# Side-chain mutations in an antibody Fv designed against thioredoxin

The starting design was an antibody Fv modelled against a thioredoxin from flowering plants (Mesangiospermae).

Target sequence: MAAGEGQVIAPNSVDEWKQLFQKGVESNKLVVVDFTASWCGPCRFIAPILAEIAKKTPHVIVAKVDVDELKVLTAYCLLYCIPLYISQPVAAEFGVEAMPTFVFLKEGKEIDRVVGARKEELQAKITQHGTVVA

Starting Fv: VH: EVQLVESGGGLVQPGGSLRLSCAASGFTGPTLLAHWVRQAPGKGLEWVAGIILSWGRGYYADSVKGRFTISADTSKNTAYLQMNSLRAEDTAVYYCARGEGKDDAFFAYWGQGTLVTVSS VL: DIQMTQSPSSLSASVGDRVTITCRASQDVYNDLAWYQQKPGKAPKLLISWADRLQSGVPSRFSGSGSGTDFTLTISSLQPEDFATYYCQQSFDLLGTFGQGTKVEIK

Computed backbone of the complex, before any changes:
Amino acid sequence: MAAGEGQVIAPNSVDEWKQLFQKGVESNKLVVVDFTASWCGPCRFIAPILAEIAKKTPHVIVAKVDVDELKVLTAYCLLYCIPLYISQPVAAEFGVEAMPTFVFLKEGKEIDRVVGARKEELQAKITQHGTVVA
Amino acid sequence: EVQLVESGGGLVQPGGSLRLSCAASGFTGPTLLAHWVRQAPGKGLEWVAGIILSWGRGYYADSVKGRFTISADTSKNTAYLQMNSLRAEDTAVYYCARGEGKDDAFFAYWGQGTLVTVSS
Amino acid sequence: DIQMTQSPSSLSASVGDRVTITCRASQDVYNDLAWYQQKPGKAPKLLISWADRLQSGVPSRFSGSGSGTDFTLTISSLQPEDFATYYCQQSFDLLGTFGQGTKVEIK
């Protein structure tokens, strides 16, 4: 789906996630990533609110990543510097410990986050970080 | 056919430890969570702990936080509850419970229960 | 934590009666609410998920309603096999909190 502006983008594969991440880096746009799960009640509550925010802020890339659907291999260096590869959610790479968590990215780097379905804080931080980029 | 089988219950002194196991089989859809629910004699149901299977992250009721640890071995389709620093009020039948698919948040499947008795 | 309060704590009714059990959440849980039946010495049985979705194999005399904070389980025509304790459970947050239960006794 190449709709882009005004929609919540849901990558369906690791490759789509990487492309979205790289697109955010290259565009210098704020990227807001909603780390979510299908079994998460607060996530279902905030989803329509996030969709409305995305419509109102088309200059911000808004994405959602389900912790159970997208996993990456993460390398760890063990005691003998032998690499250990562990398949884990993309959310784990960002240190997400609760759902929903909204991670704010600029130039591929996390600049802020909102933990929980905190509607007012989410909107305030999108305004704060999105307006500055103009 | 879906089956959940608990084991590991028994008699233990206060301050002791037990490890419960729940072997799962027969699921045809994805299973994302596993849970432990307990019931003290003559009392209601109490959720104890849950784990996000894909992640391995556990969540706990306040009454057991710091004393109980939930874990899973997805290769064996088995969830565990390590119970440390046991108290008399932990005496209960312990059930494992799971959902399936999009309804994973609700407990469609229950084991038979395993009795844990904590007494001096 | 979300607290779930059931009422009544027990009730007695005759075969054929309409029985209602209520469950109130301390905060909005939307429709993330389930009802369970438990008979002595048995594991609980899921009756209703998503507040009003009847589980496969559950008799149609059982129904659920409500959303947000107030929920009702109804048995339209009580049968002898419906003697049991009934629990509501919210699943809105991962914690899975149960109500304290309602014991239904058949006269």
């Amino acid at each position: 789906m190449a709709a882009g502006e005004g929609q919540v983008i849901a990558p369906n594969s690791v490759d789509e996630w990487k492309q979205l991440f790289q697109k955010g880096v290259e565009s210098n746009k704020l990227v807001v990533v909603d780390f979510t799960a299908s079994w998460c009640g607060p996530c279902r509550f905030i989803a329509p609110i996030l969709a409305e925010i995305a419509k109102k802020t088309p200059h911000v890339i808004v994405a959602k990543v389900d912790v159970d659907e997208l996993k990456v291999l993460t390398a760890y260096c063990l005691l003998y510097c032998i690499p250990l590869y562990i398949s884990q959610p993309v959310a784990a790479e960002f240190g997400v410990e609760a759902m929903p968590t909204f991670v704010f990215l600029k130039e591929g780097k996390e600049i802020d986050r909102v933990v929980g379905a905190r509607k007012e804080e989410l909107q305030a931080k999108i305004t704060q970080h999105g307006t500055v980029v103009a | 056919e879906v089956q959940l089988v608990e084991s590991g219950g028994g008699l233990v002194q206060p301050g002791g430890s037990l490890r419960l196991s729940c072997a799962a089989s027969g699921f045809t859809g994805p299973t994302l969570l596993a849970h432990w629910v307990r019931q003290a004699p003559g009392k209601g149901l109490e959720w104890v702990a849950g784990i996000i299977l894909s992640w391995g992250r556990g969540y706990y009721a306040d009454s057991v936080k710091g004393r109980f640890t939930i874990s899973a071995d997805t290769s064996k389709n088995t969830a565990y509850l390590q119970m440390n620093s046991l108290r008399a009020e932990d005496t209960a039948v312990y059930y494992c419970a799971r959902g399936e698919g999009k309804d994973d948040a609700f407990f469609a499947y229950w084991g038979q229960g395993t009795l844990v008795t904590v007494s001096s | 934590d979300i607290q779930m309060t059931q009422s009544p704590s027990s009730l007695s009714a005759s075969v054929g009666d309409r029985v209602t059990i209520t469950c109130r959440a301390s905060q909005d849980v939307y429709n993330d609410l389930a009802w369970y039946q438990q008979k002595p010495g048995k594991a609980p049985k899921l009756l209703i998920s998503w507040a009003d979705r009847l589980q496969s194999g559950v008799p149609s005399r059982f129904s659920g309603s409500g959303s947000g904070t107030d929920f009702t389980l109804t048995i339209s025509s009580l049968q002898p096999e419906d003697f049991a304790t009934y629990y509501c459970q919210q699943s809105f947050d991962l914690l899975g909190t149960f109500g304290q239960g309602t014991k239904v006794e058949i006269k």

Binder residues carry the prefix H: (heavy) or L: (light), target residues carry none, and numbering is sequential along each chain. All structures and outcomes were computed from models of the interface, not measured.

In the starting model, H:L32, H:L33, H:I52 and L:L94 surrounded the target's W39. Along CDR-H2, H:S54 hydrogen-bonded to D68, H:W55 covered V67, P89, V96 and M99, and H:R57 and H:Y59 engaged E97. The light chain met the helix bearing G41, P42, R44 and F45 through L:Y30, L:D32, L:W50 and L:F92. Each round made one mutation in the best design so far and was judged against that design.

## Round 1: L:F92S

L:F92S, in CDR-L3, gave a better predicted binder and was carried forward. The phenylalanine had rested against G41 and P42, with a backbone hydrogen bond to G41, whereas serine touched only P42. Elsewhere, L:Y30 gained contact with P42 and A117, and H:A105 with W39, while H:W55 lost V96 and L:D32 lost its salt bridge with R44. The smaller side chain may have let neighbouring residues settle more favorably against the helix.

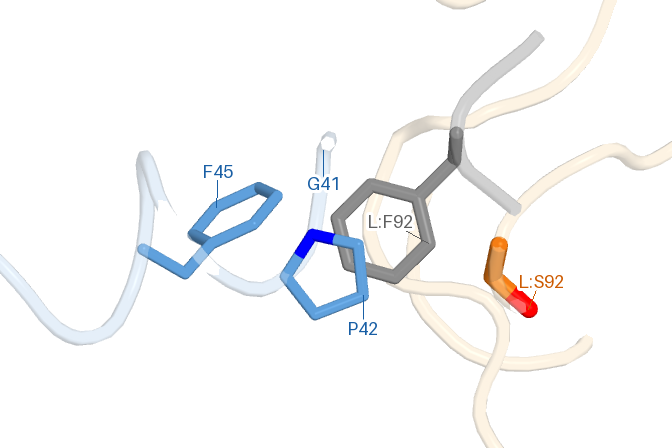
L:F92S beside G41, P42 and F45, with the old side chain gray, the new one orange and the target residues blue. The close-ups each come from a single predicted structure, whose polar contacts are dashed; the text follows the consensus of the predictions, so the two can differ.

## Round 2: H:Y59H

With H:Y59H in CDR-H2, the design ranked far lower, and the mutation was dropped. Tyrosine had hydrogen-bonded to the backbone of E97. The variant could not be placed reliably on the target, so its contacts are unknown, although the shorter histidine plausibly could not reach as far as the tyrosine hydroxyl.

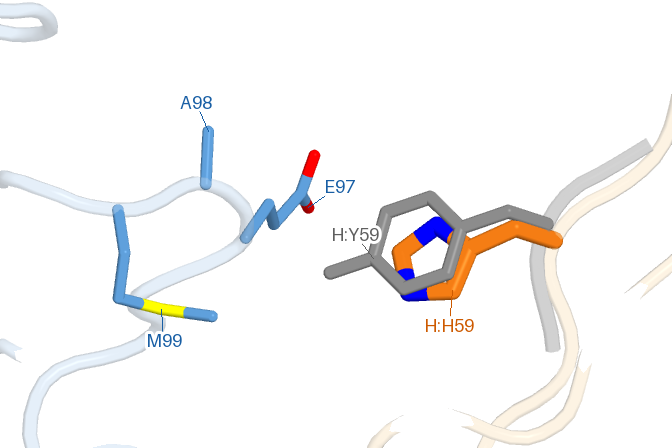
H:Y59H laid onto the earlier design's pose, near E97, A98 and M99.

## Round 3: H:L32Y

Predicted affinity was higher with H:L32Y in CDR-H1, which joined L:F92S in the best design so far. Tyrosine lay against W39 and D68, as leucine had, while H:A105 lost contact with W39 and L:D32 lost a hydrogen bond to the G41 backbone. No new partner explains the gain, but a broad aromatic ring may fit this surface better than a branched aliphatic chain.

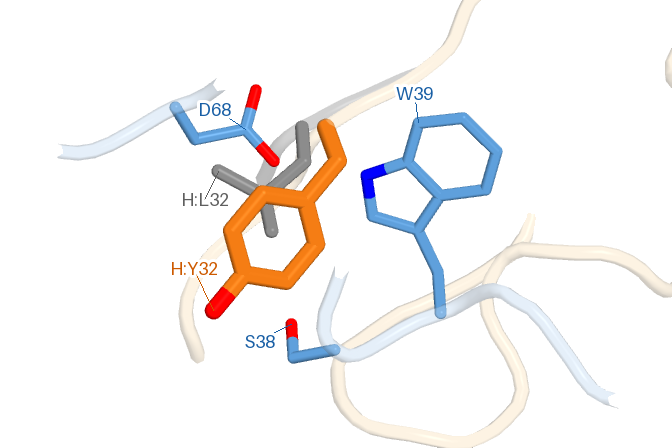
H:L32Y with S38, W39 and D68.

## Round 4: H:W55F

The CDR-H2 mutation H:W55F made a much poorer predicted binder and was set aside. Tryptophan had contacted V67, P89 and A92; phenylalanine kept V67 and P89 but exchanged A92 for A91. Next door, H:S54 lost its backbone hydrogen bond to K71 and bonded to the V67 backbone. The larger indole probably filled this nonpolar patch more fully and helped to position the loop.

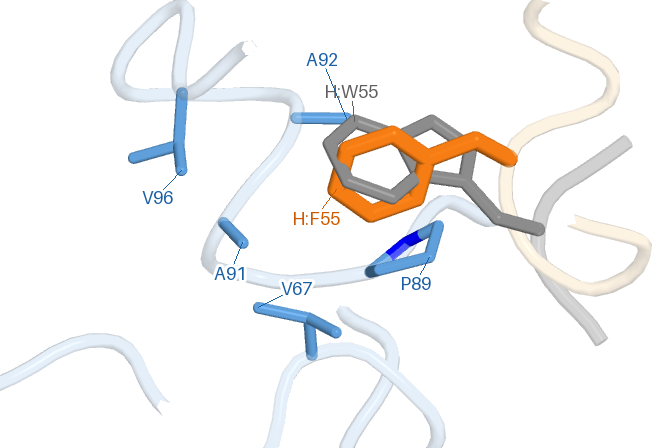
H:W55F among V67, P89, A91, A92 and V96.

## Round 5: H:P30K

H:P30K, in CDR-H1, left predicted affinity essentially unchanged and was not retained. Neither proline nor lysine made a persistent contact with the target, so the added charge presumably had little to act on.

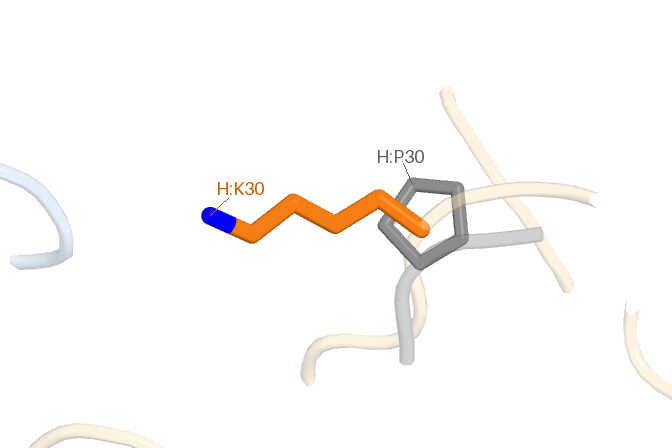
H:P30K, with no target residue close enough to be drawn.

## Round 6: H:R57Y

The variant carrying H:R57Y in CDR-H2 was predicted to bind far worse, so arginine stayed. Arginine had lain along E97 and formed a salt bridge with it. No dependable binding arrangement emerged for tyrosine, a neutral and less flexible residue that was probably a poor partner for the carboxylate.

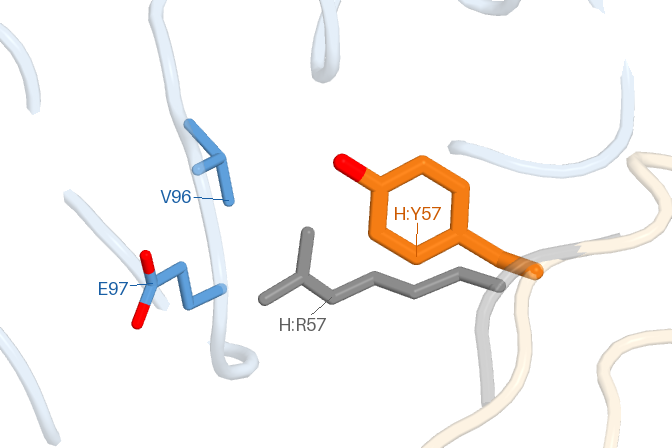
H:R57Y superimposed on the earlier design's pose, beside V96 and E97.

## Round 7: H:Y32N

Returning to CDR-H1, H:Y32N ranked much lower, and tyrosine was kept. Asparagine still touched W39 and D68, and both the H:A105 contact with W39 and the L:D32 bond to the G41 backbone reappeared. Leucine, tyrosine and asparagine thus shared the same partners yet fared differently. Their order suggests that this site rewards a large surface against W39, of which the small, polar amide offered least.

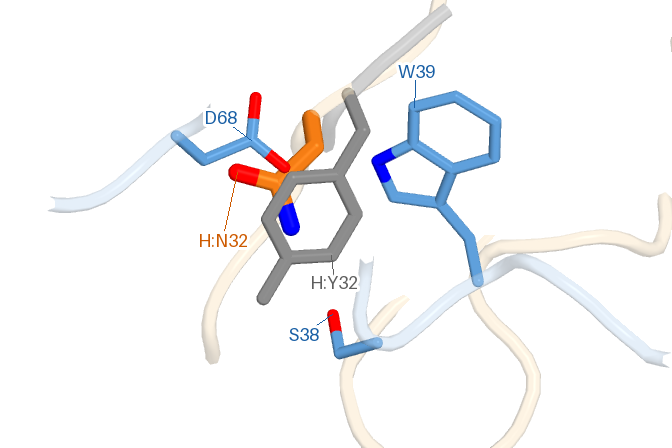
H:Y32N alongside S38, W39 and D68.

## Round 8: L:Y30E

L:Y30E, in CDR-L1, sharply lowered predicted affinity and was discarded. Tyrosine had nestled against P42, F45 and A117 and hydrogen-bonded to the A117 backbone. The variant's placement was uncertain, but a charged carboxylate would be expected to substitute badly for a ring on this nonpolar surface.

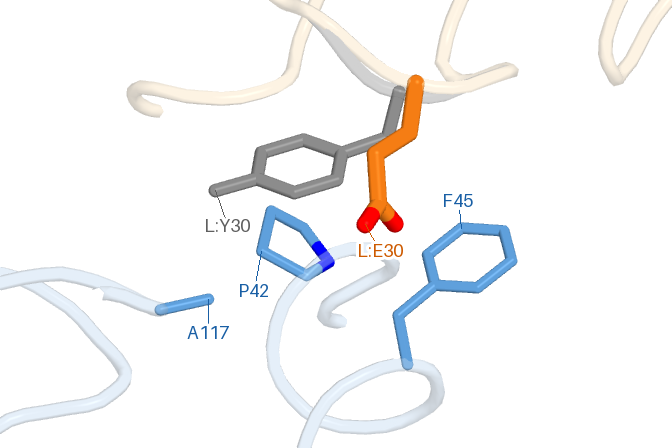
L:Y30E overlaid on the earlier design's pose, with P42, F45 and A117.

## Round 9: H:S54R

In CDR-H2, H:S54R produced a far poorer predicted binder and was not adopted. Serine had touched and hydrogen-bonded to D68 while its backbone bonded to K71. Arginine preserved the K71 bond and the contact with D68, but its hydrogen bond now went to the D68 backbone, and no salt bridge formed. It may have been too long to meet an acid lying so close.

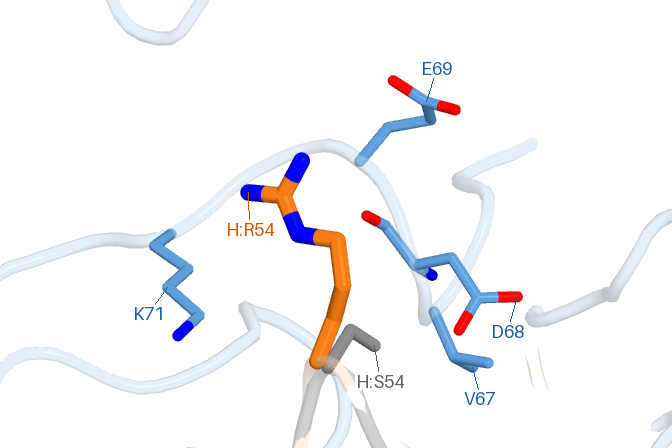
H:S54R near V67, D68, E69 and K71.

## Round 10: H:S54E

H:S54E was predicted to bind much worse, leaving serine in place. Glutamate kept the backbone bond to K71 and added a salt bridge with it, and L:D32 regained its bond to the G41 backbone. However, the interactions between position H:54 and D68 disappeared. The new ion pair apparently could not offset that loss, or the cost of bringing a bulkier, negative side chain near D68.

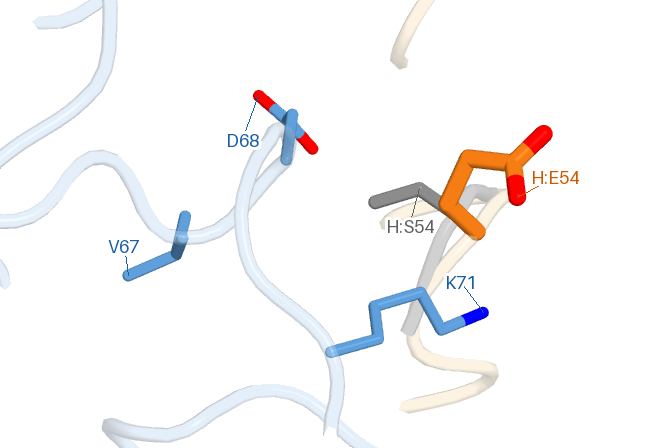
H:S54E with V67, D68 and K71.

## Round 11: H:S54Y

The H:S54Y variant ranked far lower and was rejected. Modelling gave no trustworthy complex to compare with serine's bonds to D68 and K71. Since positive, negative and aromatic replacements had all fared badly, their greater size was the likeliest shared cause.

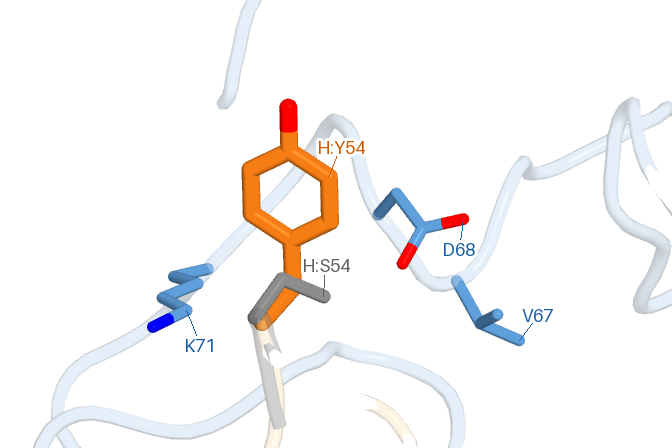
H:S54Y laid onto the earlier design's pose, next to V67, D68 and K71.

## Round 12: H:R57K

With H:R57K in CDR-H2, the Fv was predicted to bind better and became the best design so far. Lysine reproduced arginine's contact and salt bridge with E97, so the contacts do not explain the improvement. Together with H:R57Y, the result suggests that positive charge mattered here, with lysine's compact amine perhaps fitting more easily.

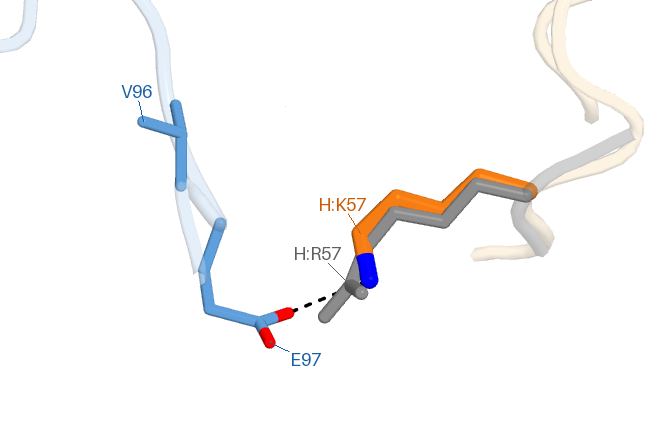
H:R57K beside V96 and E97.

## Round 13: H:K102Y

Predicted affinity was lower with H:K102Y in CDR-H3, and lysine was retained. Both residues made a backbone hydrogen bond to R44. Tyrosine also leaned against R44, and L:D32 recovered its bond to the G41 backbone. Contacts were added and none lost, which leaves the decline unexplained.

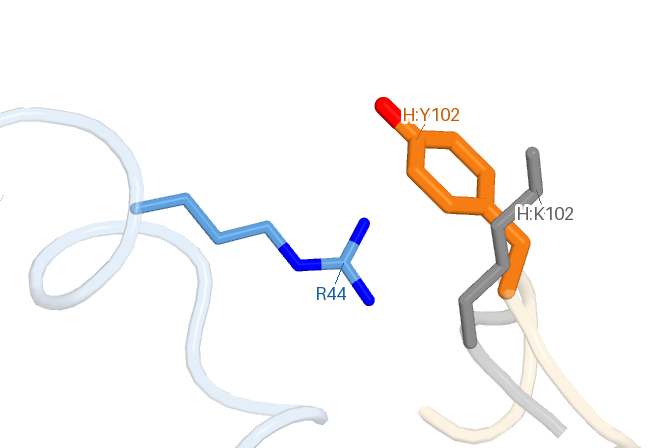
H:K102Y next to R44.

## Round 14: H:L33Y

H:L33Y, in CDR-H1, yielded a much poorer predicted binder and was not kept. Leucine had formed part of the wall around W39, and the tyrosine variant could not be positioned with any certainty. The ring may have overcrowded this site, even though the same substitution had helped at neighbouring H:32.

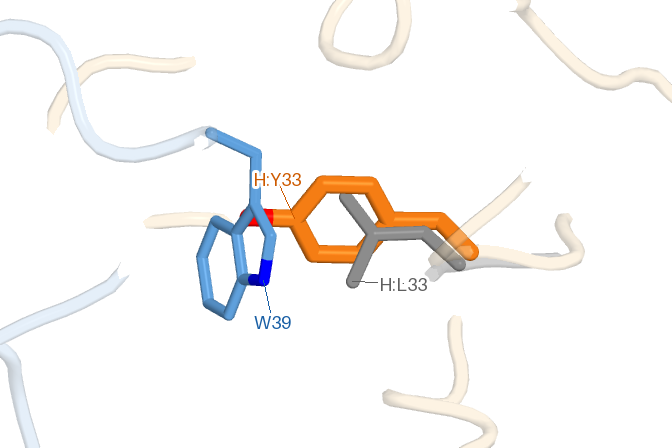
H:L33Y superimposed on the earlier design's pose, with W39.

## L:F92S + H:L32Y + H:R57K

The best design overall carried L:F92S + H:L32Y + H:R57K. It ranked far higher than the start, and its interface was predicted with confidence.

Final Fv: VH: EVQLVESGGGLVQPGGSLRLSCAASGFTGPTYLAHWVRQAPGKGLEWVAGIILSWGKGYYADSVKGRFTISADTSKNTAYLQMNSLRAEDTAVYYCARGEGKDDAFFAYWGQGTLVTVSS VL: DIQMTQSPSSLSASVGDRVTITCRASQDVYNDLAWYQQKPGKAPKLLISWADRLQSGVPSRFSGSGSGTDFTLTISSLQPEDFATYYCQQSSDLLGTFGQGTKVEIK

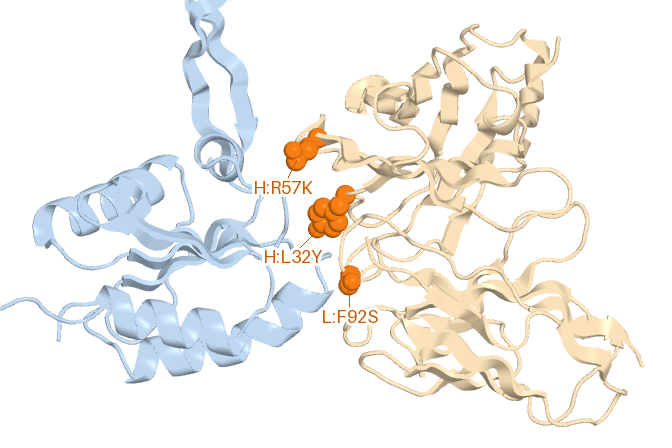
The whole final complex, with the target pale blue, the binder pale orange and the side chains that differ from the start as orange spheres.

Against this thioredoxin, the predictions favor a binder that encloses W39, with tyrosine at H:32 and leucine at H:33, supported by H:I52 and L:L94, which were not varied. In CDR-H2 they favor a small serine at H:54 for D68, tryptophan at H:55 for the patch around V67 and P89, a positive residue at H:57 for E97, preferably lysine, and tyrosine at H:59 for the E97 backbone. On the light chain they favor tyrosine at L:30 over P42, F45 and A117, with serine preferred to phenylalanine at L:92.

The predictions argue against adding bulk at H:33 or H:54, shrinking the aromatics at H:32, H:55 or H:59, exchanging the positive charge at H:57 or H:102 for tyrosine, and placing an acid at L:30. They appear to reward side chains whose size and chemistry match each site more than they reward additional contacts.